Target, the CdvA-like coiled-coil domain-containing protein of a Candidatus Bathyarchaeota archaeon: MSSWKQTFETVSQELEMANRKKQALEDLLAKNRMSRPTYEHLLRGLEEEINRLKTHQKSLAKNMTERVKELQRQISLIEMFLTSLELHRIGQEVDEETYTHQRDILTNGLEASKIELKQIENALDKISK

Starting design, a 94-residue minibinder: MRRSRARAILFELMGIKLPLIDTAIDESDLSEEEKRQLRDAILRRFEREAETVKRMPDDELVEKLSKEYPEYIEEGFGNAEYLKDLIREYIEEQ

A model of the two together, with the target as the first chain:
Amino acid sequence: MSSWKQTFETVSQELEMANRKKQALEDLLAKNRMSRPTYEHLLRGLEEEINRLKTHQKSLAKNMTERVKELQRQISLIEMFLTSLELHRIGQEVDEETYTHQRDILTNGLEASKIELKQIENALDKISK
Amino acid sequence: MRRSRARAILFELMGIKLPLIDTAIDESDLSEEEKRQLRDAILRRFEREAETVKRMPDDELVEKLSKEYPEYIEEGFGNAEYLKDLIREYIEEQ
């Protein structure tokens, strides 16, 4: 859970900072506070950094896509377990206290999986923009 | 009665273990490729186990539960050492 999220946030923050630095270089050149050769040297370094970060982000998106598939399989399993419990409740094969306890455990696991799935989907949408 | 409850309890135990194992894998020192391989192995095992439990005769379910239930009750709630040992076992099987 945290490995893709922490990396996504780090790369996103580094890209934002690199873009801010790039804008600052353009402002300094426009104000004659930097020579054009110095500007071009520093810009080249920033563009290399931005390219590496975008490549890292693309690799991360592939890993996140595989994680989505894993979460979908996990959700499918937990939903099957929960359906089985509901059928046993309807058949009066489990008392109310046991049913409530088991339902709460299964739904907590299901919700945790669905929350991560939604978070990855949102992050992937941000990458595609 | 008791046999019907055995199937439900086994599904509940799998439903508790699966998210905990997934979290333990995520927090491990394994490479991302090893994590993907292990997660796939775990998911295949749970998918197969779920189909087995779904189709298993009631008397076999009671036997299976009596073997597995004490372990799950003692270890299924917050026992990180059990989950680490389970993950180690899966890695060694690969």

The site is mostly helical. Target L77, F81 and I105 offer nonpolar surface, flanked by charged R67, E70 and R73 and polar Q74, H88 and Q102. The binder meets it mainly through its first two helices. All structures and binding effects here are computed estimates that only experiments could confirm. Each variant is compared with the best design so far, the incumbent.

## Variant 1: R39F and F77L

R39F with F77L is predicted to weaken binding greatly. Binder R39 forms a salt bridge with target E70, despite lying near the like-charged R67, and binder F77 rests against target I105. Phenylalanine cannot keep the bridge and leucine offers less surface, but the variant has no reliable placement on the target, and neither swap is isolated.

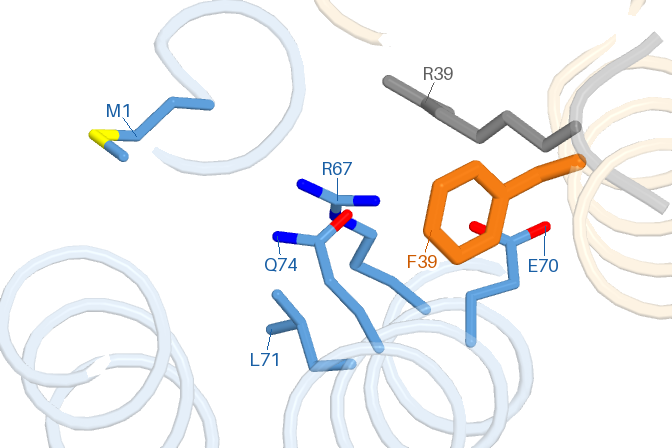
R39F laid onto the earlier pose near target R67, E70 and Q74, with the old side chain gray, the new one orange and target residues blue. Throughout, dashed lines are the polar contacts of just the one model drawn; the description keeps to bonds found in a majority of the models.

## Variant 2: D40S and E47Y

By the model's reckoning, the D40S and E47Y variant is a far weaker binder than the incumbent. Both original acids in helix 2 pair with target R73, and E47 also touches target L77. No dependable pose emerges with the neutral replacements, suggesting that R73 needs at least one acidic partner.

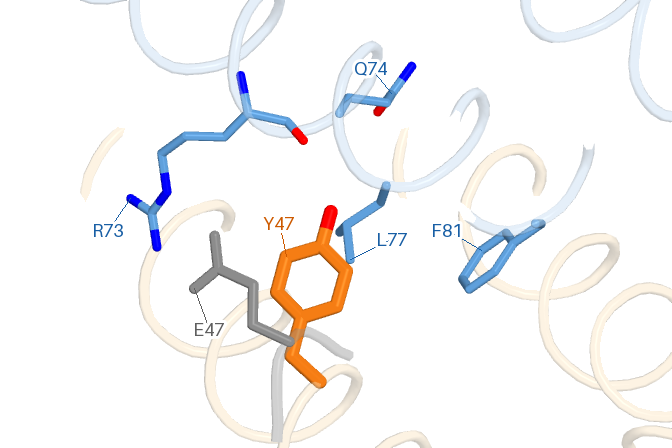
E47Y laid onto the earlier pose near target R73, Q74, L77 and F81.

## Variant 3: L20Y

Against the incumbent, L20Y is computed to be much worse. Binder L20, in helix 1, has no consistent target contact, yet tyrosine leaves the pose uncertain. The contacts do not explain this, though the larger ring might disturb the binder's own packing.

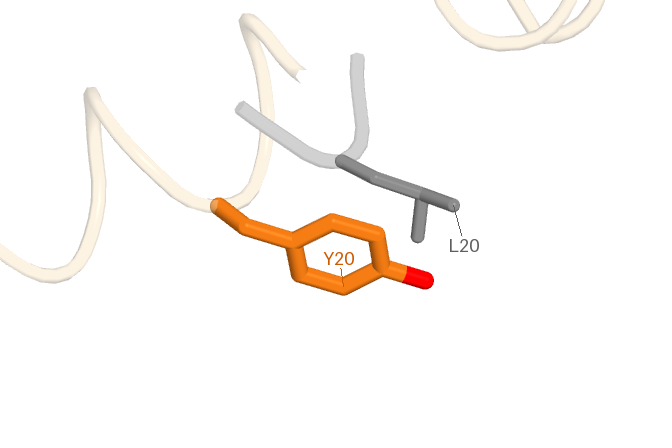
L20Y laid onto the earlier pose, with no target residue close enough to draw.

## Variant 4: M14L

M14L is predicted to strengthen binding. Both side chains lie against target F81 from helix 1, but the pose shifts. Binder F11 gains target M80, I16 reaches target Q102, and D22 hydrogen-bonds to target Q74 and moves away from the like-charged target E116. Binder E12 loses its contact and hydrogen bond with Q102. The branched, less flexible leucine may seat the helix better on the aromatic ring. M14L is carried forward.

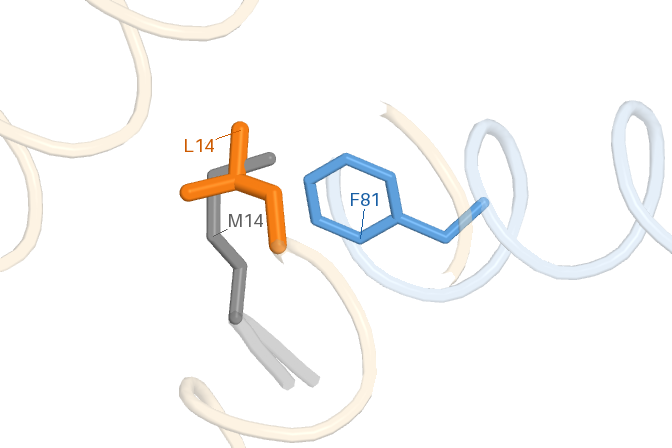
M14L beside target F81.

## Variant 5: E74A

The model rates E74A a far weaker binder than the incumbent. Binder E74 sits in helix 4 without a lasting target contact, and the alanine variant cannot be placed with confidence. No lost contact accounts for the result.

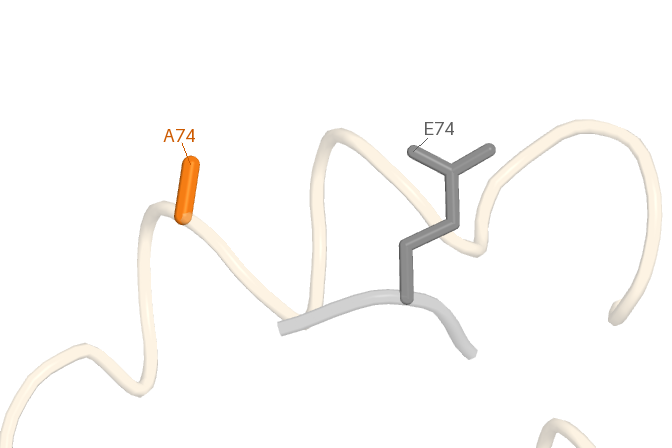
E74A laid onto the earlier pose, with no target residue within drawing range.

## Variant 6: D22M

Compared with the incumbent, D22M is predicted to be better. Methionine in helix 1 gives up the aspartate's hydrogen bond to target Q74 but still lies against that residue. Binder P19 gains target I105, F46 gains target F81 and R39 bridges to target E70, while R36 leaves target E66. A flexible, uncharged side chain may cost less to bury here and let both helices settle. D22M is kept alongside M14L.

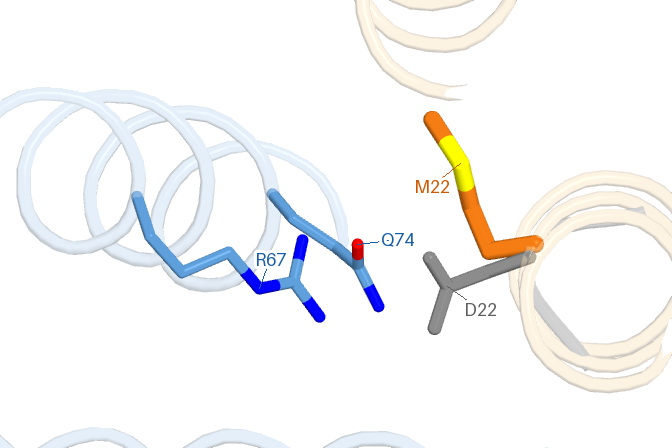
D22M near target R67 and Q74.

## Variant 7: E12P

E12P weakens predicted binding. Binder E12 touches target L85 and Q102, whereas proline keeps only L85. Binder A8 gains target E93 and I16 gains target L106, but P19 loses target I105. Proline removes the charge and lacks the backbone NH that a helix uses for hydrogen bonding, and either could contribute.

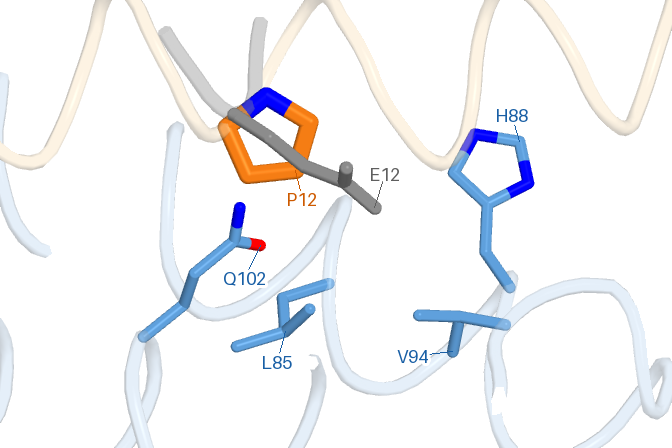
E12P among target L85, H88, V94 and Q102.

## Variant 8: E12K and E75R

As modelled, the E12K and E75R variant is a weaker binder than the incumbent. Lysine keeps target Q102 but loses L85, while binder R5 leaves target E93 and I16 leaves target I105. Position 75, in helix 4, has no regular target contact before or after. The charge reversal at 12 is the likelier cause, although the pair does not isolate it.

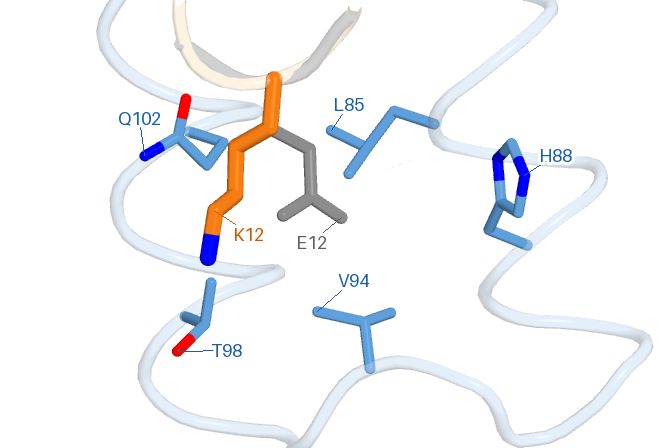
E12K near target L85, H88, T98 and Q102.

## Variant 9: F11T and R39K

Relative to the incumbent, F11T with R39K is computed to be much worse, with no trustworthy pose. Binder F11 spans target M80, F81 and S84, a surface that small, polar threonine is unlikely to cover. Lysine retains R39's charge but may not reproduce its salt bridge to target E70. Either swap could be responsible.

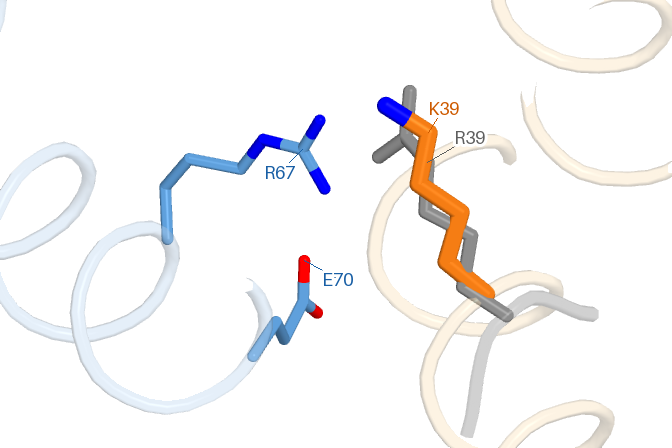
R39K near target R67 and E70.

## Variant 10: L18R

L18R is expected to weaken binding sharply. Binder L18, in helix 1, rests on target L77, and the arginine variant finds no settled pose. Placing a long, charged side chain on this nonpolar patch, not far from target R73, is probably costly.

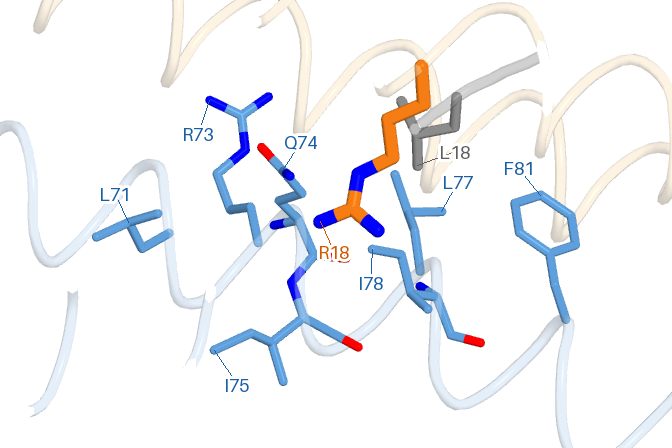
L18R laid onto the earlier pose near target R73, Q74, L77, I78 and F81.

## Variant 11: S4E and R5A

By the model's estimate, the S4E and R5A variant is a stronger binder than the incumbent. Binder R5 touches target E93 and hydrogen-bonds to its backbone. Alanine drops both interactions, and position 4 has no stable target contact either way, so these contacts do not explain the gain. Glutamate and less positive charge near the start of helix 1 may stabilize that helix, but neither swap can be credited alone. Both are carried forward.

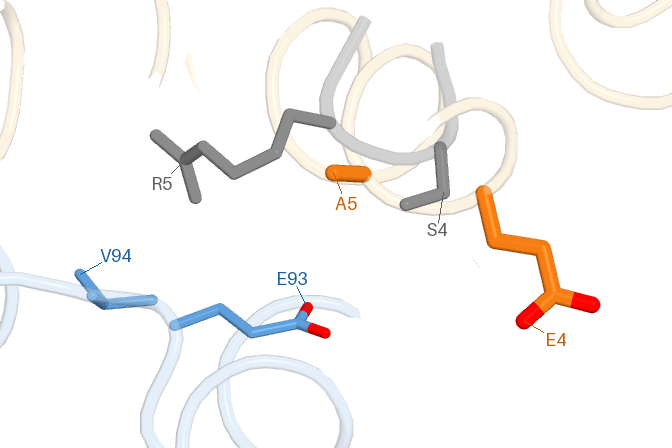
R5A and S4E, with target E93 and V94.

## Variant 12: A50S

Set against the incumbent, A50S is predicted to be about equivalent. Both small side chains touch target M80 from helix 2, and binder E12 picks up target Q102. The position appears to accept a hydroxyl without benefiting from it. The incumbent keeps alanine.

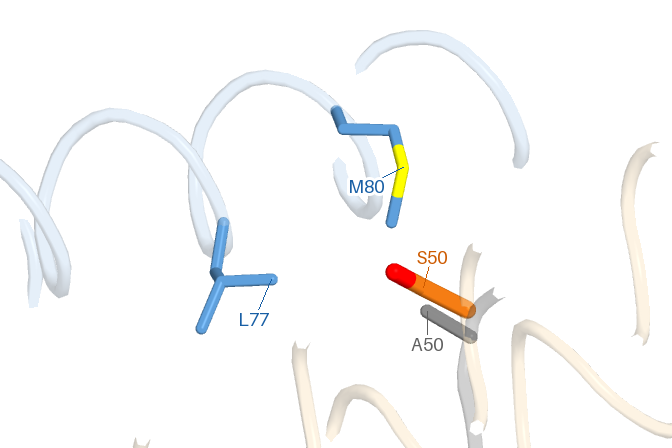
A50S near target L77 and M80.

## Variant 13: E12L

E12L is predicted to weaken binding substantially. In the current incumbent, binder E12 lies against target L85 and H88 and hydrogen-bonds to the histidine. Leucine touches L85 and Q102 but loses H88. Binder L18 gains target F81, while F11 loses target M80. Leucine suits a helix, so the loss of the carboxylate is a likelier explanation than backbone strain.

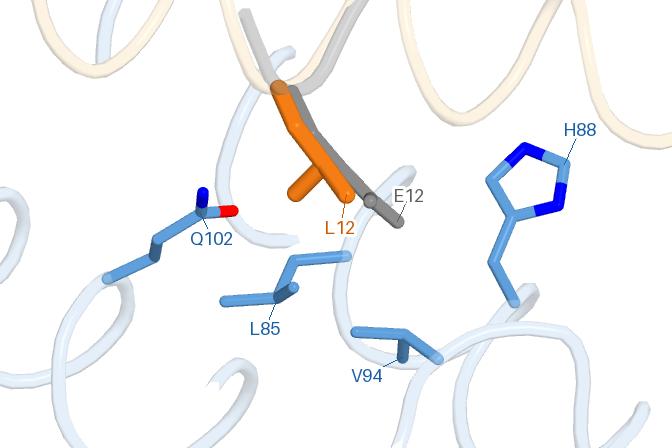
E12L among target L85, H88, V94 and Q102.

## Variant 14: F11L and E12P

In the model, the F11L and E12P variant is a far weaker binder than the incumbent. Leucine at 11 holds target F81 and S84 but not M80, and proline keeps target L85 while losing H88 and its hydrogen bond. Binder I16 again gains target L106 as P19 loses I105. E12P was unfavorable alone on an earlier incumbent, so it probably contributes here.

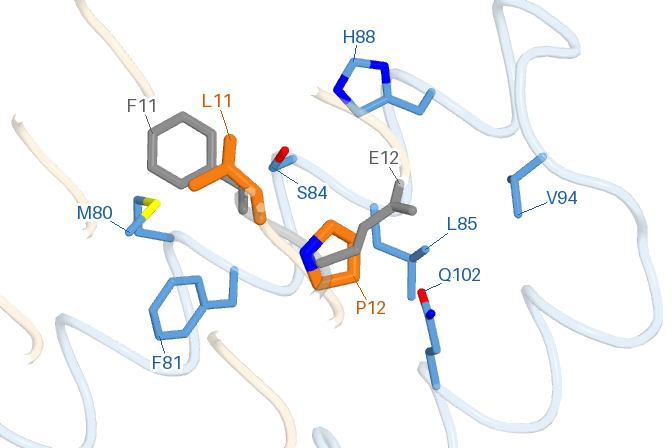
E12P and F11L near target M80, F81, S84, L85 and H88.

## Variant 15: E12F and R36Q

Against the incumbent, E12F with R36Q is computed to be much worse. Phenylalanine trades target L85 and H88 for Q102. Binder R36, in helix 2, only grazes target N63 and E70, whereas glutamine hydrogen-bonds to target E66. Binder F46 and A50 lose target F81 and M80, respectively. The result fits a preference for glutamate at 12, although R36Q may share the cost.

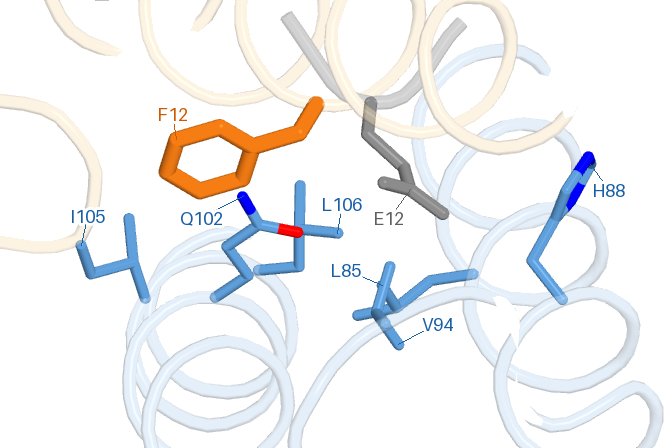
E12F near target L85, H88, Q102 and I105.

## Variant 16: A8L and F11L

A8L with F11L leaves predicted binding essentially unchanged. Leucine at 8 adds target S84 to alanine's contact with H88, and binder I9 also reaches H88. Target M80 loses both position 11 and binder A50. The larger residue at 8 may offset the smaller one at 11, or both swaps may be nearly neutral. Neither is kept.

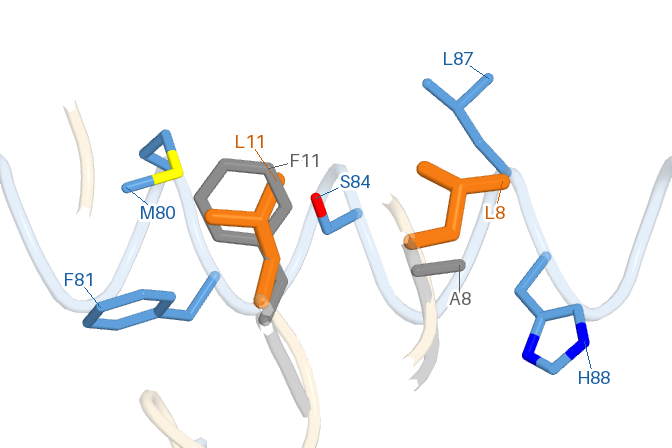
F11L and A8L near target M80, F81, S84 and H88.

## Variant 17: E74A

By the model's reckoning, the E74A variant is about as good a binder as the incumbent. Neither side chain at binder position 74 contacts the target consistently. The same swap was strongly unfavorable before D22M, S4E and R5A were added, so its effect may depend on how securely the rest of the binder is seated. It is not retained.

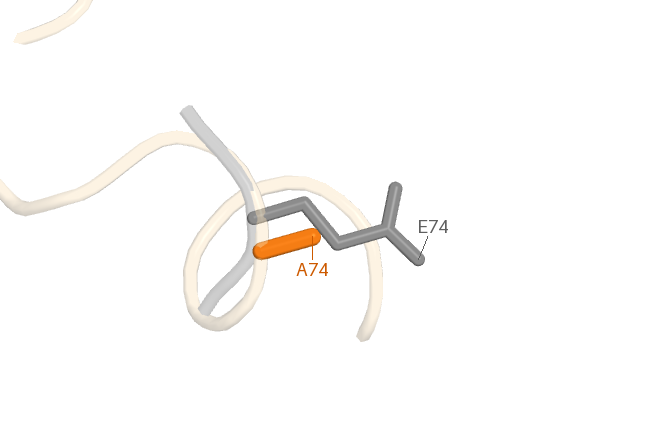
E74A, with no target residue near enough to show.

## The resulting design

The best design overall is variant 11, which carries S4E, R5A, M14L and D22M. It is predicted to bind far better than the starting design, with a confidently modelled interface.

Its sequence: MRREAARAILFELLGIKLPLIMTAIDESDLSEEEKRQLRDAILRRFEREAETVKRMPDDELVEKLSKEYPEYIEEGFGNAEYLKDLIREYIEEQ

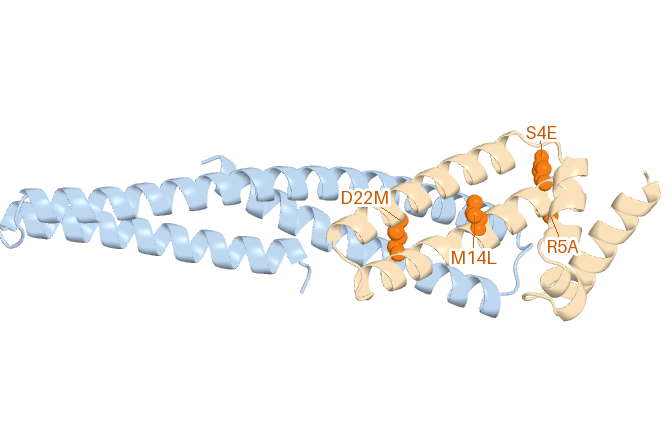
The final complex, with the target pale blue, the binder pale orange and side chains that differ from the start as orange spheres.

The predictions favor a nonpolar center built from helices 1 and 2. Binder F11, L14 and F46 gather around target F81, L18 covers target L77, and I16, P19 and L20 meet target I105. Leucine is preferred to methionine at 14, and methionine to aspartate at 22, against target Q74. Position 50 accepts alanine or serine beside target M80, and leucine at 11 is tolerated in combination with A8L.

Around that center, the predictions favor matched polar partners. Binder D40 and E47 pair with target R73, and R39 with target E70, although these were changed only in double swaps. Binder D26 also bridges to target R67, a pairing no variant tests. Glutamate at 12, beside target L85 and H88, fares better than every replacement tried.

The changes to avoid, on these predictions, are arginine at 18, tyrosine at 20, removal of both acids facing target R73, and proline, hydrophobic or probably basic residues at 12. A hydrogen bond is not always worth preserving, since all three retained variants give one up.